# Substitutions in a minibinder against a Thermococcaceae MPN domain-containing protein

Target, an MPN domain-containing protein from Thermococcaceae (possibly a single domain of it): MLRLPKETLNRILDKAKNSPIEICGFLLGKGDEVYEAVFVSNRLNSPIEFEMDPEEMLKALEYAEKKNLEIVGIFHSHVYCPPFPSGKDLKGMKLWPVVWVIVTSSGEVKAWQMGKDGKIVEVEVVISER

Starting minibinder, 91 residues: MSEESERMARELAATLRRLLAKVKRKRAGDGDVTLAELQRDYRGAVDAYRALVRKMRENGEAPYGSEGARVARLFRRVLDFLARELEELAQ

The site centred on a nonpolar patch formed by the target's helical residues Pro54, Met57, Leu58 and Leu61, together with Leu95 and the loop residue Trp96. Several target glutamates bordered it. The binder covered this surface with helices 1 and 3 and a loop bearing Tyr64.

All structures and binding effects described here came from prediction, not measurement. Each mutant was made from, and compared with, the incumbent, meaning the best design so far.

## R17M

Binder Arg17, in helix 1, lay against target Leu58 and Lys59 and formed a salt bridge with Glu62. The prediction for R17M was that binding was sharply down.

The binder adopted a different pose, with Met17 against target Leu61, Ile71 and Trp96. Exchanging a charge pair for a nonpolar side chain probably removed a restraint on orientation.

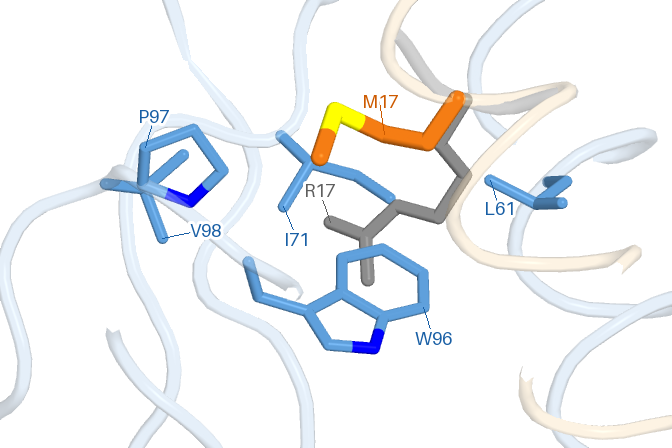
R17M with the old binder laid onto the new pose: old side chain gray, new one orange, and target residues, including Leu61, Ile71 and Trp96, blue. In every panel, a dashed line is a polar contact in that particular model; the text follows the consensus of the predictions, so the two can differ.

## R73A

In binder helix 3, Arg73 touched target Leu95 and Trp96 and hydrogen-bonded to the Leu95 backbone. Carrying R73A, the binder was expected to attach far more firmly, and this mutant became the incumbent.

Ala73 kept only the Trp96 contact. Confining a long, charged side chain there may have cost more than its hydrogen bond repaid; alanine also favors helices.

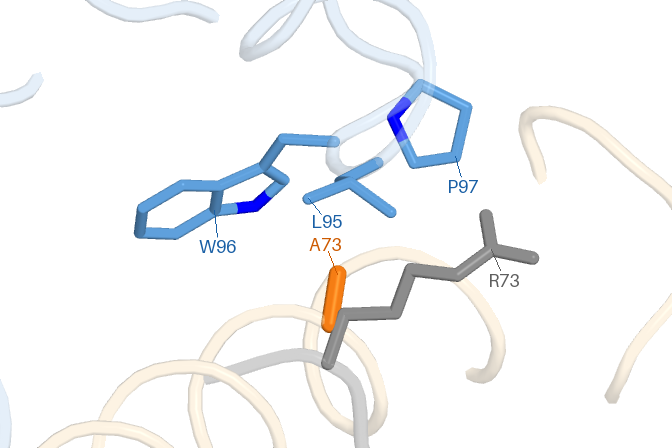
R73A beside target Leu95, Trp96 and Pro97.

## A13G

Binder Ala13, in helix 1, only grazed target Leu58. A13G was evaluated for its effect on binding, and the computed verdict was neutral.

Glycine grazed the same residue, suggesting that the methyl group contributed little. Alanine was retained.

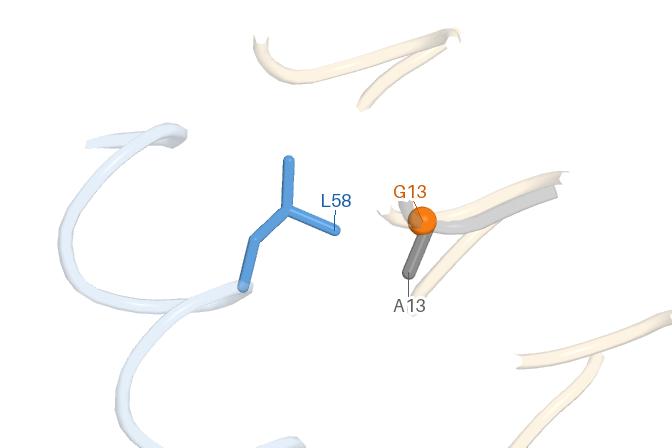
A13G near target Leu58.

## L74F

Leu74 of binder helix 3 nestled among target Met57, Leu61 and Trp96. Given L74F, predicted binding dropped steeply.

The ring kept those partners and added target Phe26, Leu58 and Ile71, but binder Leu16 left target Leu58, and binder Arg17 left target Lys59. The extra bulk plausibly wedged helix 1 away from the surface.

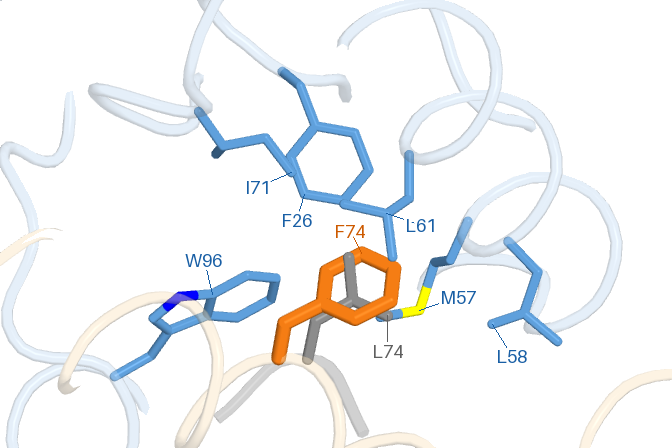
L74F among target Phe26, Met57, Leu58, Leu61, Ile71 and Trp96.

## A13S

A13S added a hydroxyl to binder Ala13, on the fringe of target Leu58. Relative to the incumbent, the mutant was essentially unchanged in modelled binding and was not kept.

Serine made the same marginal contact, apparently finding no hydrogen-bond partner on the target.

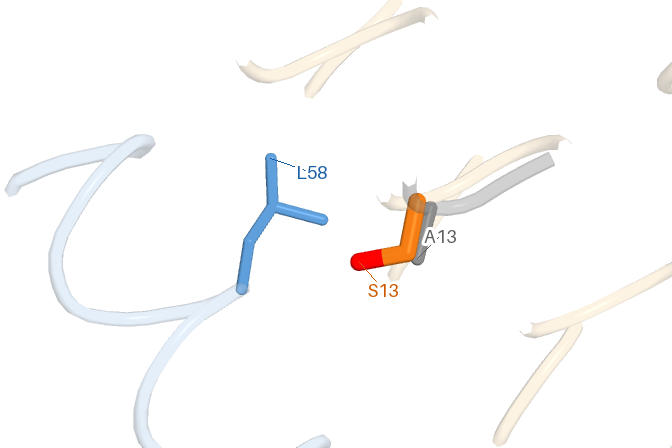
A13S near target Leu58.

## R76K

Binder Arg76, in helix 3, brushed target Leu95. For R76K, the prediction was that binding was flat.

Lysine made no lasting target contact, so the arginine's light touch probably mattered little. The incumbent stood.

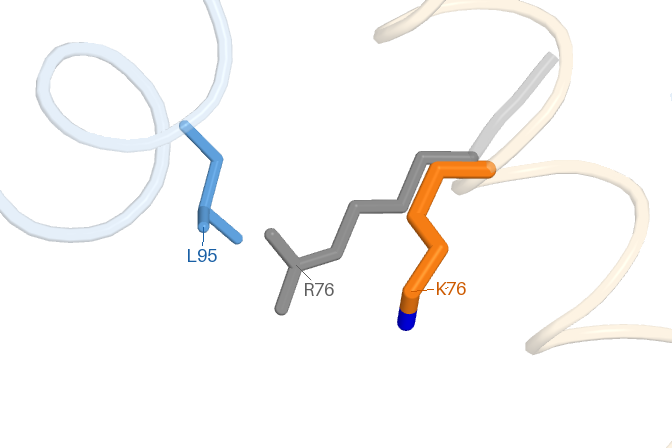
R76K near target Leu95.

## R17K

R17K preserved the charge of binder Arg17, which paired with target Glu62 and lay along Leu58 and Lys59. The mutant was predicted to attach with about equal firmness and was not adopted.

Lysine lost the Lys59 contact but kept Leu58 and the salt bridge. Set beside the methionine result, this pointed to positive charge as the useful property.

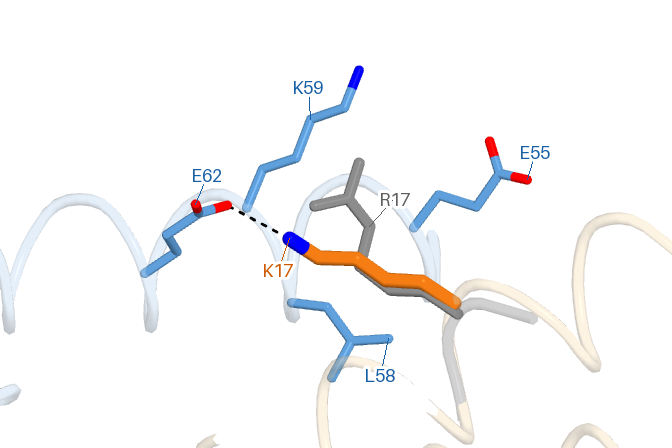
R17K with target Glu55, Leu58, Lys59 and Glu62.

## R70G

Binder Arg70, in helix 3, formed a salt bridge with target Glu70, made hydrogen bonds involving the backbone with Ile71 and Trp96, and rested on Val98. When R70G was evaluated, the predicted effect on binding was unfavorable.

Glycine scarcely reached target Trp96. Although binder Leu74 gained target Phe26, binder Tyr64 lost target Met114, Gly115 and Lys116. The arginine may therefore have helped position the neighboring loop, and glycine may also have loosened the helix.

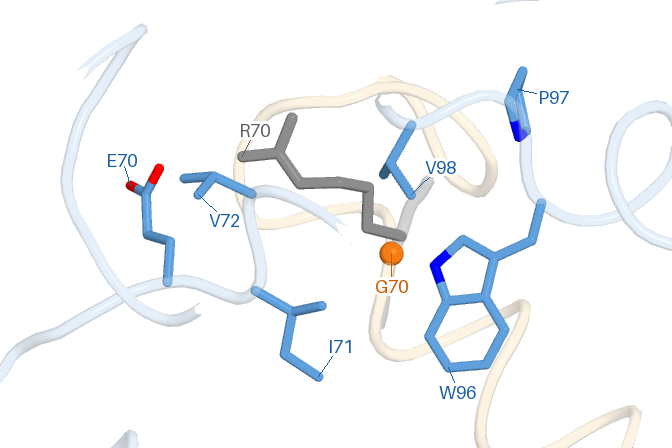
R70G with target Glu70, Ile71, Trp96 and Val98.

## F75V

Phe75 of binder helix 3 covered target Leu58 and Leu61. With F75V, computed binding dropped.

Valine held no consistent contact with the target. Though nonpolar, it was probably too short to reach the two leucines.

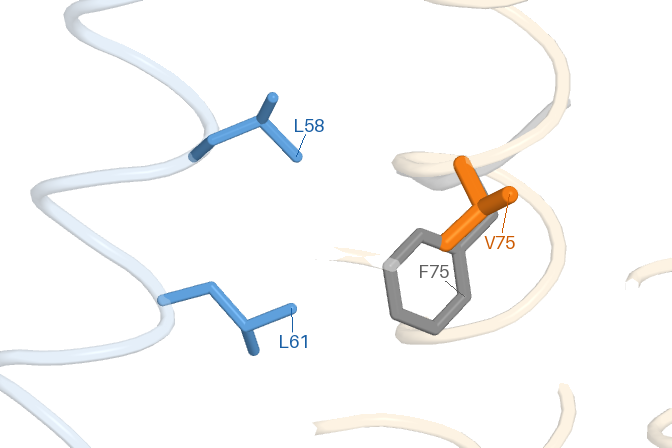
F75V opposite target Leu58 and Leu61.

## L74Y

L74Y placed a phenol ring where binder Leu74 met target Met57, Leu61 and Trp96. Against the incumbent, the mutant was severely impaired in predicted binding.

No reliable pose emerged, so contacts could not explain the loss. Taken with phenylalanine, the result suggested a size limit, perhaps compounded here by burial of a hydroxyl.

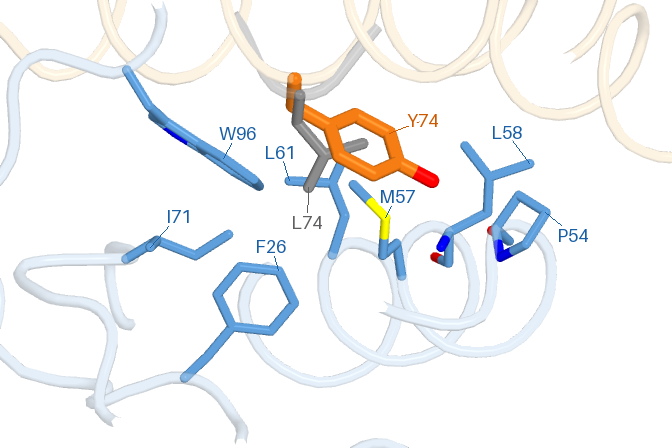
L74Y laid onto the earlier design's pose, near target Met57, Leu61 and Trp96.

## R17Y

R17Y put a neutral aromatic residue in place of binder Arg17, the salt-bridge partner of target Glu62. The computed call was that binding was far down.

The mutant's placement was too uncertain to assign contacts. Like methionine, and unlike lysine, tyrosine lacked the charge that seemed to matter here.

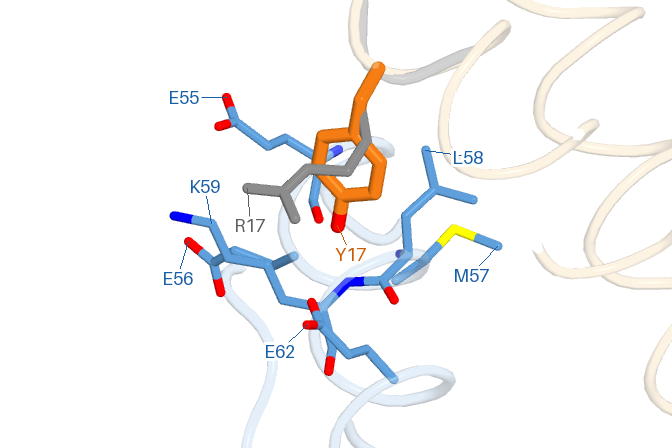
R17Y laid onto the earlier design's pose, near target Leu58, Lys59 and Glu62.

## R77T

Binder Arg77, one turn along helix 3 from Ala73, leaned on target Met57 and Trp96. Carrying R77T, the binder was expected to attach more firmly. This mutant, which also retained R73A, became the incumbent.

Threonine kept Met57 and hydrogen-bonded to Trp96, while binder Ala73 and Arg76 settled against target Leu95. The shorter side chain likely let the helix sit closer while offering the indole a polar partner.

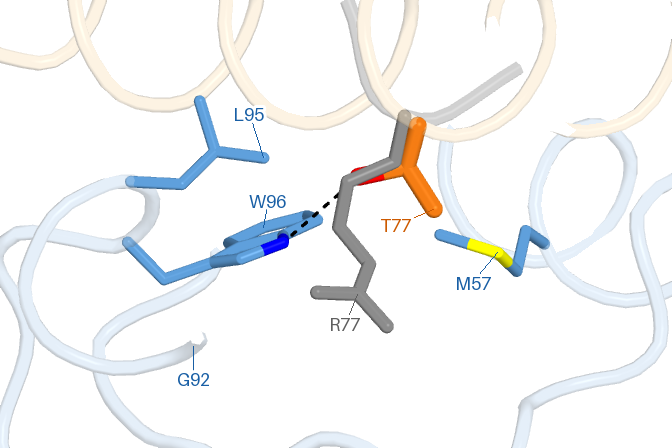
R77T with target Met57, Gly92, Leu95 and Trp96.

## V78Y

Val78 of binder helix 3 fitted against target Pro54 and Leu58. V78Y was assessed, and its modelled effect on binding was strongly unfavorable.

Tyrosine kept both partners, but helix 1 contacts changed. Binder Arg10 lost its salt bridge to target Glu65, and binder Leu16 lost target Leu58. Binder Ala13 and Leu74 gained that leucine, and binder Arg17 paired with target Glu55. The large ring probably forced a poorer overall fit.

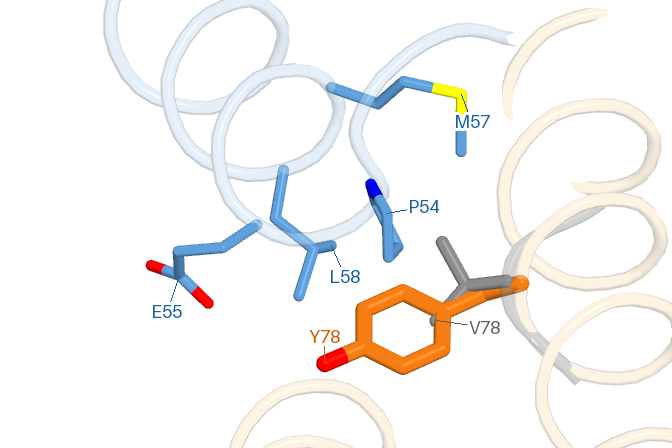
V78Y with target Pro54, Glu55, Met57 and Leu58.

## V78D

V78D introduced a carboxylate where binder Val78 touched target Pro54 and Leu58. Given this substitution, predicted binding fell a long way.

The complex could not be modelled with confidence. Since aspartate is close to valine in size, the likely cost was burying a charge against nonpolar surface.

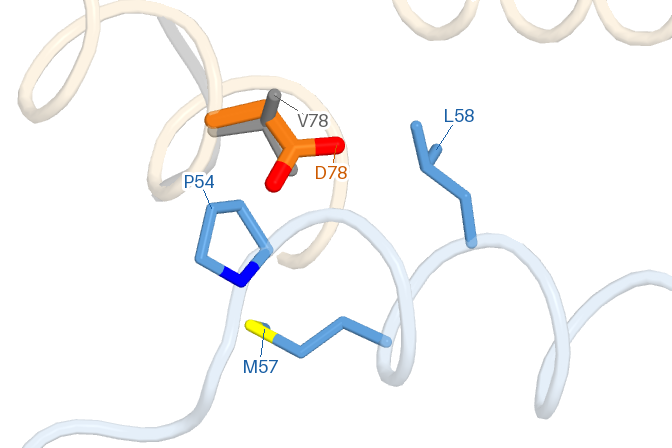
V78D laid onto the earlier design's pose, near target Pro54, Met57 and Leu58.

## F81M

Binder Phe81, further along helix 3, rested on target Arg43 and Pro54. Carrying F81M, the binder was about unchanged from the incumbent in computed binding, and phenylalanine stayed.

Methionine kept both contacts and added target Glu51, while binder Glu85 formed a salt bridge with target Arg43. These additions may simply have offset the loss of the ring.

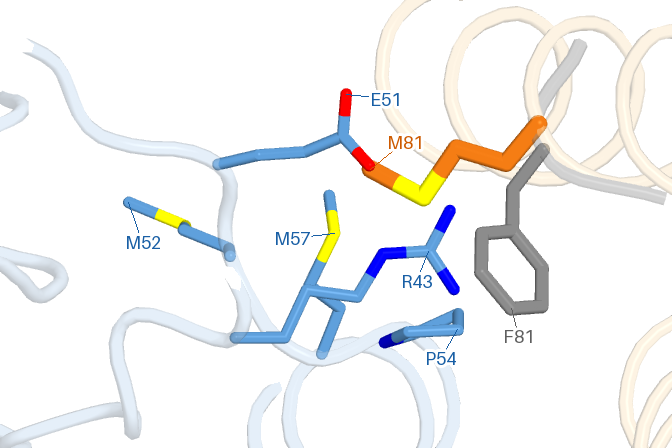
F81M with target Arg43, Glu51 and Pro54.

## A13T

A13T put a branched side chain at binder Ala13, which skimmed target Leu58. The predicted call was that binding was flat, leaving the incumbent in place.

Threonine packed against target Leu58 and Glu62. Binder Arg17 gained a salt bridge to target Glu55 but also approached the like charge of Lys59. Gains and costs may have cancelled.

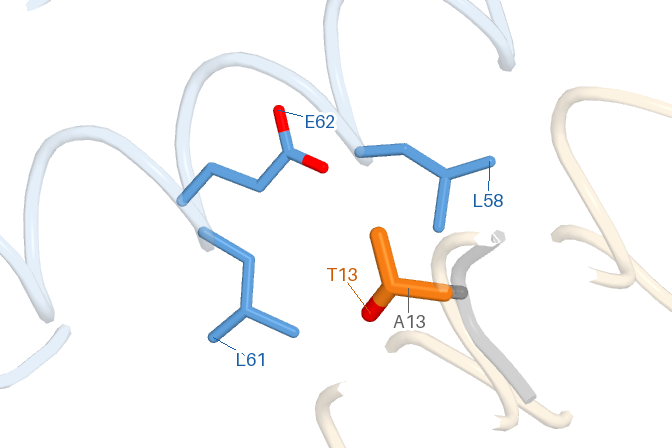
A13T with target Leu58, Leu61 and Glu62.

## R17K on the R73A/R77T background

In this incumbent, binder Arg17 still touched target Leu58 and Lys59 and paired with Glu62. With R17K, the binder was expected to hold on about as firmly, and arginine was retained.

Lysine again preserved the Leu58 contact and the salt bridge, supporting the inference that either cation could serve.

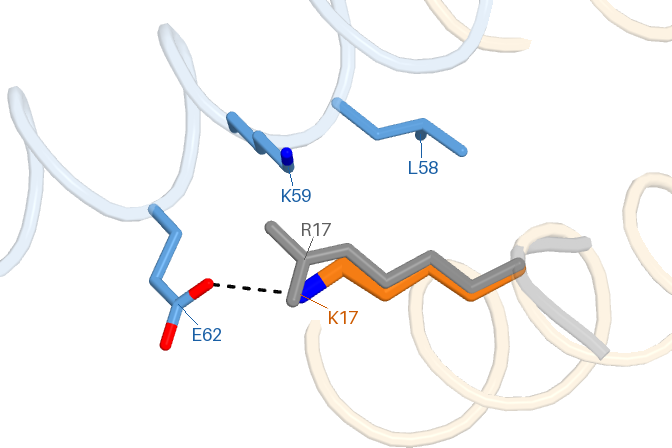
R17K with target Leu58, Lys59 and Glu62.

## The final design and the target's preferences

The best design carried R73A and R77T. It had a confidently modelled interface and was predicted to bind far better than the start.

Final sequence: MSEESERMARELAATLRRLLAKVKRKRAGDGDVTLAELQRDYRGAVDAYRALVRKMRENGEAPYGSEGARVAALFRTVLDFLARELEELAQ

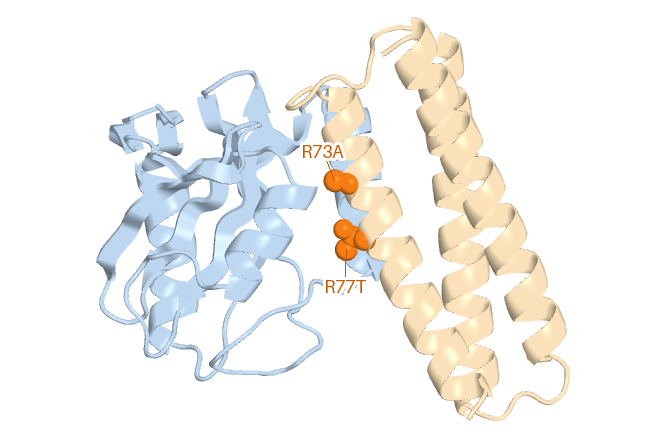
The final complex, target pale blue and binder pale orange, with the side chains from R73A and R77T as orange spheres.

The predictions favored a closely fitted nonpolar centre on binder helix 3: leucine at 74, a large hydrophobic side chain at 75 and valine at 78, together covering target Pro54, Met57, Leu58, Leu61 and Trp96. Beside the target's Trp96 they preferred small, neutral residues, alanine at binder position 73 and hydrogen-bonding threonine at 77.

At the acidic rim they favored arginine or lysine at binder position 17, facing target Glu62, and arginine at 70, facing target Glu70. Binder positions 13, 76 and 81 tolerated the modest changes tried.

The predictions argued against aromatic rings at binder positions 74 and 78, negative charge at 78, shortened side chains at 70 and 75, loss of charge at 17, and arginine at 73 or 77. Fit appeared to count for more than added contacts.